A leucine on one of the target's helices is the landmark of this site, with both contacting helices of the starting binder closing around it. The target is a toxin-activating lysine-acyltransferase from Ruegeria, possibly a single domain of it, and the binder is a 64-residue minibinder.

Target sequence: MVTWVEKKMTVMQNMNQHRDGEITAYSSNEGPSLISGSNSNAAGKYGENERFKCQQIGEICLVLSRSPHYARMPLRHLGERFLFPMSIGQGRIFKDRNGKPFGILSYAWLSDELSEKMRHQGPFELRPEDWNSGSNLWFMEFAAPYGGTRKMTRVMHDFVRDTFPDVQFVLAHRVKNQGRDIRVAKFHIIRN

Starting binder: MVEELIQEGFAVVYELAESGKDYTKDIYGLLDFMAEISESKKLTDEEKVEALRNLIKEYREKLN

All structures and effects on binding described here come from computation, not experiment.

The landmark is the target's Leu75, met by binder residues Ile6, Phe10, Met34 and Ala35. The binder's first helix also follows target Gly58, Cys61 and Ser65, while its second reaches Cys54, Ile57 and Leu78. Binder Glu3 and Glu39 form salt bridges with target Arg72 and Arg76, respectively. Each step alters the running best, initially the starting binder.

## Step 1: Positions 3 and 13

Together, E3L and V13A are computed to be strongly unfavorable. In the binder's first helix, Glu3 pairs with target Arg72 and Val13 rests against Cys61. Leucine cannot form that salt bridge, and alanine offers less nonpolar surface. Either loss could matter, but the variant cannot be placed reliably on the target, so its contacts are unknown.

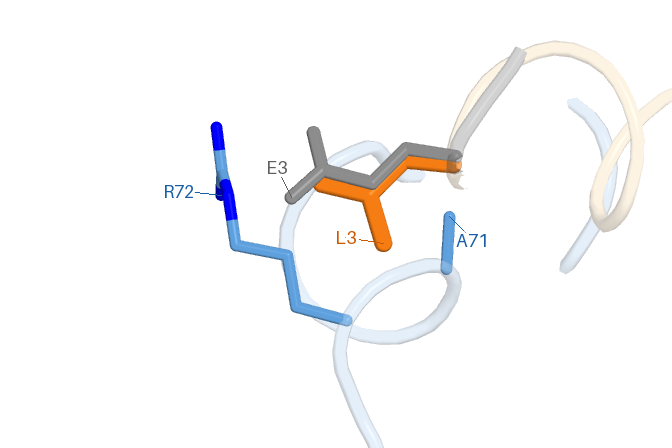
E3L on the earlier design's pose near Ala71 and Arg72, with the old side chain gray, the new one orange and target residues blue. Each close-up shows one of several predicted models, with close polar atoms joined by dashes; the text goes by what most predictions agree on, which may be fewer bonds.

## Step 2: Positions 3 and 34

E3F with M34F is also computed to be very unfavorable, and no dependable complex emerges. The binder again gives up the charge facing target Arg72. In its second helix, a rigid ring replaces the flexible methionine lying against target Leu75. Lost charge and crowding are both plausible causes, and the starting binder stays.

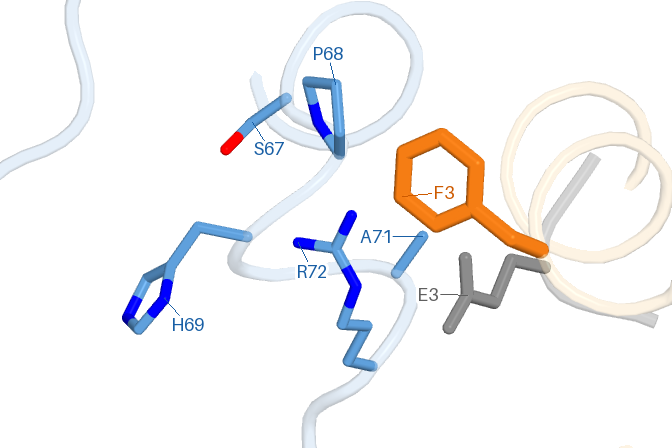
E3F on the earlier design's pose, near target Pro68, Ala71 and Arg72.

## Step 3: Positions 7 and 32

The pair Q7E and D32W is computed to be unfavorable. Binder Gln7 hydrogen-bonds to the backbone of target Ser65. Glutamate still lies against Ser65 and Ala71 but loses that bond, probably because it lacks a donor group. In the second helix, Trp32 reaches target Lys8 and Met12, where aspartate met Val2, and binder Glu39 loses touch with target Pro74. The tryptophan's new contacts are not enough to make the pair worth keeping.

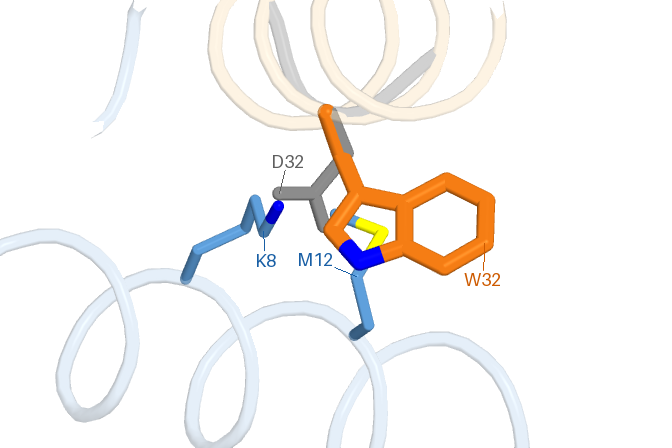
D32W beside target Lys8 and Met12, with the old binder laid onto the new pose.

## Step 4: Positions 22 and 32

Combining D22Q and D32N is computed to be favorable. Both swap an acid for a neutral amide. In the binder's loop, Asp22 lies against target Arg51, whereas Gln22 finds no lasting partner. Asn32 only grazes target Met15, in place of aspartate's contact with Val2. The binder resettles, and its Tyr28 leaves target Cys54.

These contacts do not explain the gain, and neither change can be credited alone. Both enter the running best.

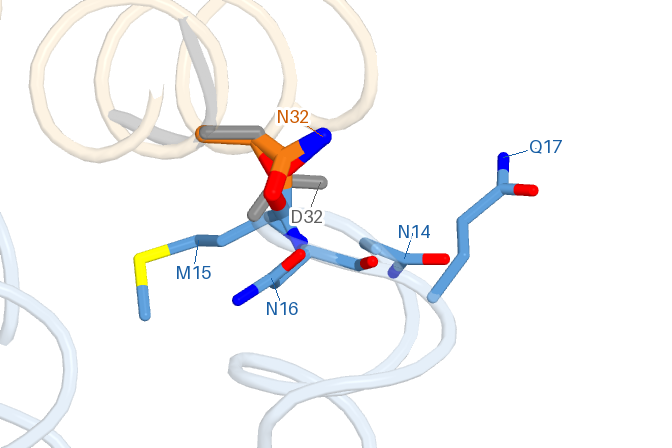
D32N near target Asn14, Met15 and Asn16, with the old binder laid onto the new pose.

## Step 5: Positions 11 and 38

A large unfavorable effect is computed for A11N with S38D. Binder Ala11 just brushes target Ser65, while asparagine hydrogen-bonds to Ser65 and Arg66. Asp38 sits at the fringe of target Met73 and Leu75, where serine skimmed Leu75. As the binder moves, its Thr24 gains target Glu50 and its Ile6 loses Ala71. A charge beside nonpolar residues may be costly; in any case, added hydrogen bonds do not guarantee a better design.

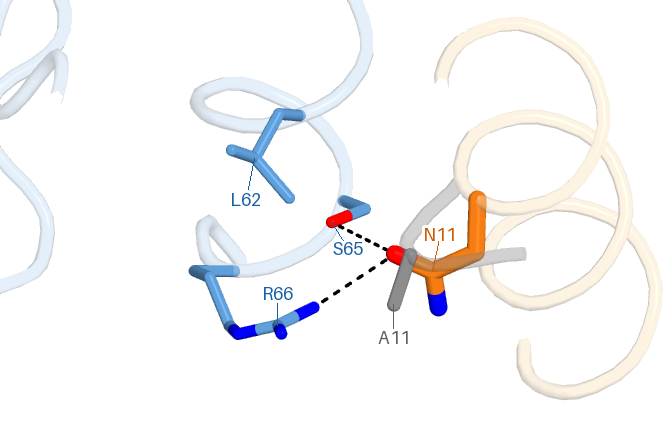
A11N with target Leu62, Ser65 and Arg66.

## Step 6: Position 32

On its own, N32L is computed to be strongly unfavorable. The binder's light touch on target Met15 disappears, leucine finds no consistent partner, and the docking changes. So small a contact hardly explains so large an effect. One inference is that this peripheral position suits a small polar side chain, having no pocket to reward a hydrophobic one. Asn32 stays.

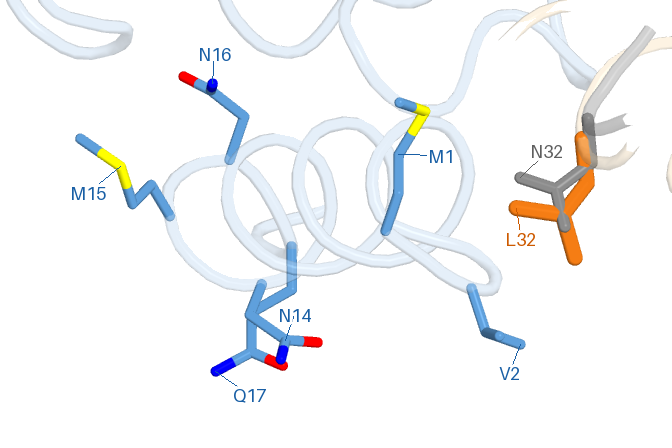
N32L near target Val2, Asn14 and Met15.

## Step 7: Positions 7 and 14

Q7L and Y14V, both in the first helix, are computed to be highly unfavorable together. Binder Leu7 keeps target Ser65 and Ala71 but loses Pro68 and the backbone hydrogen bond. Tyr14 spreads over target Gly58, Glu59 and Leu62, whereas valine meets Cys61 and Leu62 in a repositioned complex. Glycine leaves an open patch on a helix, which a broad ring probably covers better than a short branch does.

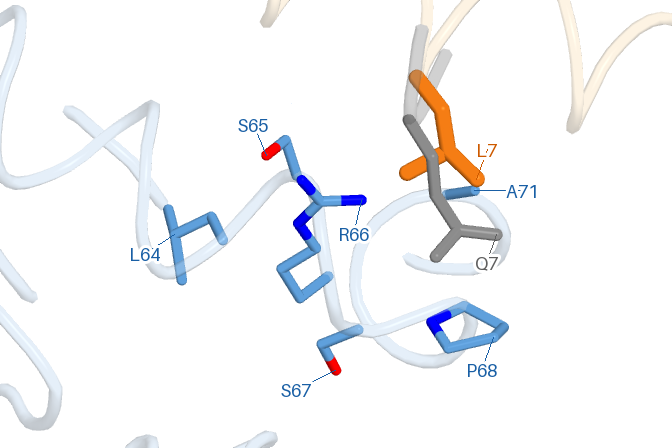
Q7L with target Ser65, Pro68 and Ala71.

## Step 8: Positions 7 and 18

Pairing Q7E with E18L is computed to be markedly unfavorable, and the binder's placement becomes uncertain. Binder Glu18 makes only glancing contact with target Gln55, so leucine has little obvious surface to cover. Glutamate at position 7 again removes the donor for the target's Ser65 backbone. That bond is a reasonable suspect, though Gln7 has not been changed alone.

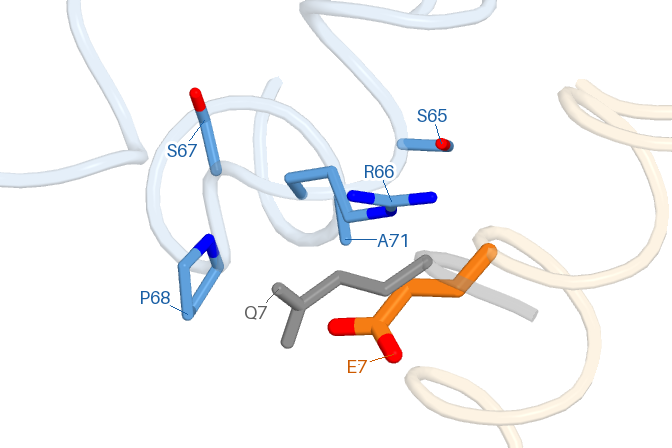
Q7E near target Ser65, Ser67 and Ala71.

## Step 9: Positions 10 and 32

For F10M with N32R, the computed effect is severely unfavorable. Binder Phe10 sits centrally against target Cys61, Leu64, Ser65 and Leu75. Methionine is nonpolar too, but more flexible, and arginine puts a long, charged side chain where asparagine grazed target Met15. Without a trustworthy model of the complex, the two effects cannot be separated.

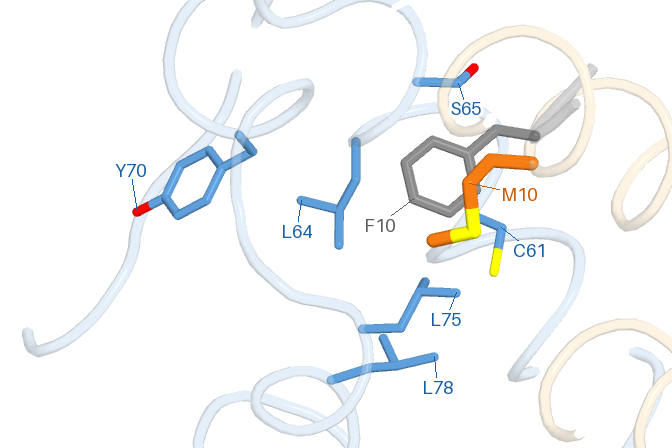
F10M among target Cys61, Leu64, Ser65 and Leu75.

## Step 10: Positions 21 and 32

K21R plus N32A is computed to be unfavorable by a wide margin. Neither lysine nor arginine at binder loop position 21 holds a contact with the target, and Ala32 loses the slight touch on target Met15. The contacts say little here. Since the loop change preserves charge, suspicion falls on losing the polar amide at 32, in line with step 6.

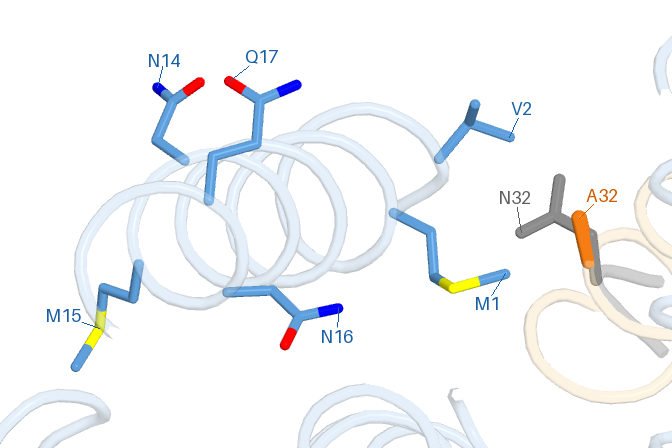
N32A near target Asn14, Met15 and Asn16.

## Step 11: Position 10

The single change F10L is computed to be favorable. Leucine keeps the ring's contacts with target Cys61, Leu64 and Ser65 but no longer reaches Leu75. The binder adjusts, so that its Glu39 settles against target Arg76 and its Ile6 leaves Ala71. A compact, branched hydrophobic side chain seems to let the helices seat better, even while touching less itself. Leu10 joins the running best.

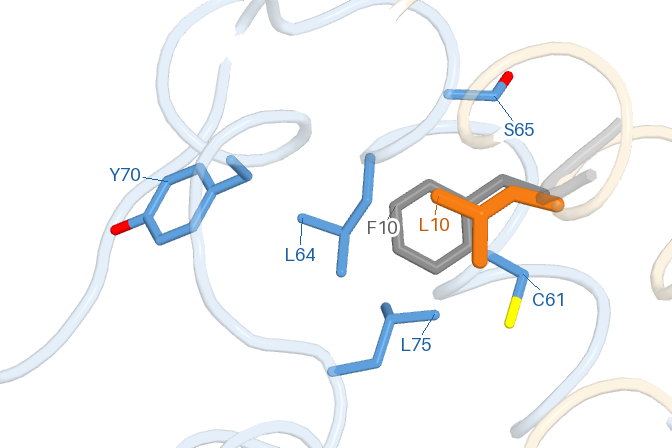
F10L with target Cys61, Leu64, Ser65 and Leu75.

## Step 12: Positions 6 and 36

I6V with E36R is computed to be favorable as well. Binder Val6, one carbon smaller than isoleucine, still meets target Leu75. In the second helix, Glu36 has no regular partner, while Arg36 lies against target Met15, as arginine's long aliphatic stem allows. The docking adjusts again. The trimmed side chain, the new contact or the charge reversal could each contribute, and both changes are carried forward.

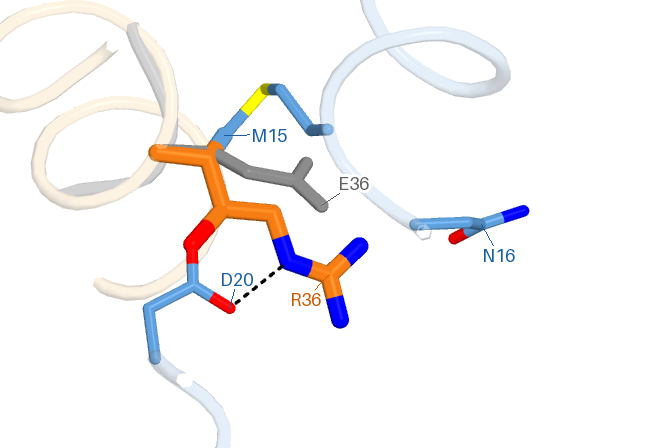
E36R near target Met15, Asn16 and Asp20, with the old binder laid onto the new pose.

## Step 13: Positions 3 and 24

An unfavorable result is computed for E3D with T24V. Binder Asp3 keeps the negative charge but loses the salt bridge, only skimming target Ala71 and Arg72, which suggests that reach matters. Val24 keeps threonine's contacts with target Glu50 and Cys54, adding Lys53 and a backbone hydrogen bond to Glu50. As the binder slides, its Tyr23 gains Glu50 and its Ile27 trades Cys54 for Ile57. These additions apparently fail to offset the losses.

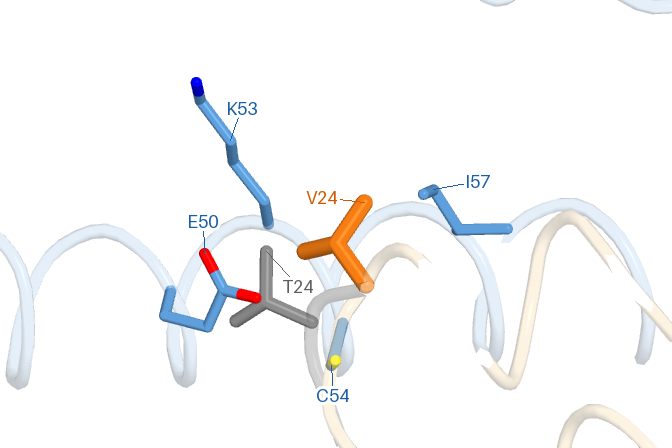
T24V with target Glu50, Lys53 and Cys54.

## Step 14: Positions 10 and 28

L10E and Y28F are jointly computed to be strongly unfavorable, leaving no credible binding arrangement. Binder Tyr28, which lies against target Ile57, loses only its hydroxyl. Glu10 brings a charge to the largely nonpolar patch at target Cys61 and Leu64. Burying that charge is the likelier problem, although the pair does not isolate it.

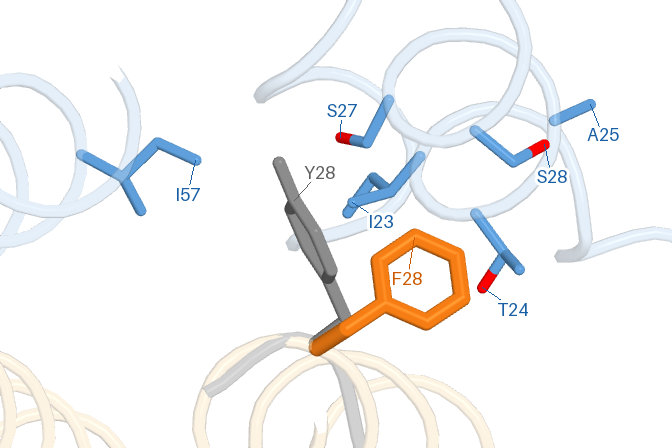
Y28F on the earlier design's pose, near target Ile23, Thr24 and Ile57.

## Step 15: Positions 22 and 55

The computed effect of Q22I with L55E is very unfavorable. Binder Ile22 just reaches target Cys54, where glutamine had no stable contact. Position 55, in the binder's third helix, engages the target as neither leucine nor glutamate. The complex rearranges: binder Ala17 gains Cys54, Thr24 leaves it and hydrogen-bonds to target Glu50, and Glu18 moves away from the like-charged Glu59. These shifts do not explain the size of the loss; Glu55 may disturb the binder's own core.

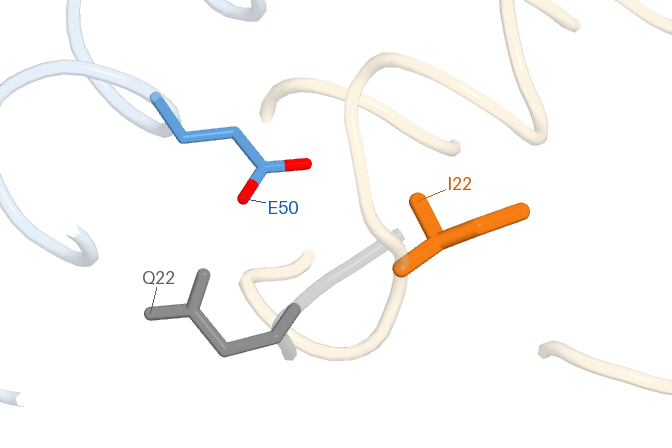
Q22I with target Glu50.

## What the target wants

The best design overall is the one from step 12, carrying I6V, F10L, D22Q, D32N and E36R. It is computed to be far more favorable than the start, and its interface is predicted with confidence.

Final binder: MVEELVQEGLAVVYELAESGKQYTKDIYGLLNFMARISESKKLTDEEKVEALRNLIKEYREKLN

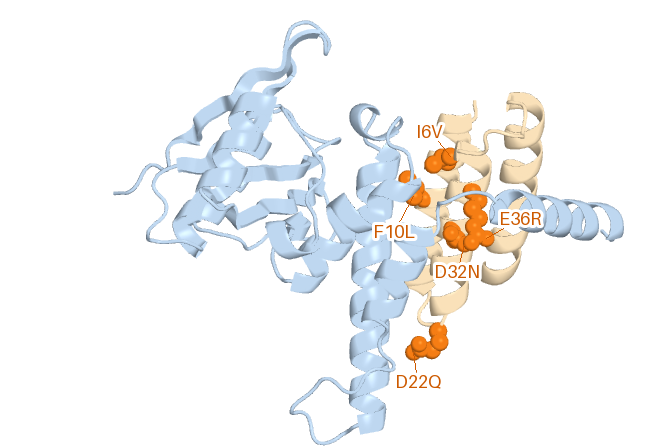
The final complex, with the target pale blue, the binder pale orange and side chains that differ from the start as orange spheres.

The predictions favor a nonpolar center built from moderately sized side chains. Binder Leu10, Val13 and Leu31 gather around target Cys61, while Val6, Met34 and Ala35 surround Leu75. Tyr14 covers target Gly58 and Leu62, and Thr24, Ile27 and Tyr28 extend the interface over Cys54 and Ile57. Leucine's advantage over phenylalanine at position 10 is shown in isolation.

Around that center, the models favor polar groups with the right reach: binder Glu3 for target Arg72, and Gln7 for the backbone of Ser65 and Ser67. Glu39, never varied, pairs with target Arg76. Asparagine is the preferred residue at binder position 32, and Gln22 and Arg36 each belong to a favorable pair.

The predictions argue against leucine at 32 and, less directly because the changes come in pairs, against shortening or neutralizing Glu3, removing the donor at 7, shrinking Tyr14, or placing acids at 10, 38 or 55. They favor preserving the central fit and its polar anchors over simply adding contacts.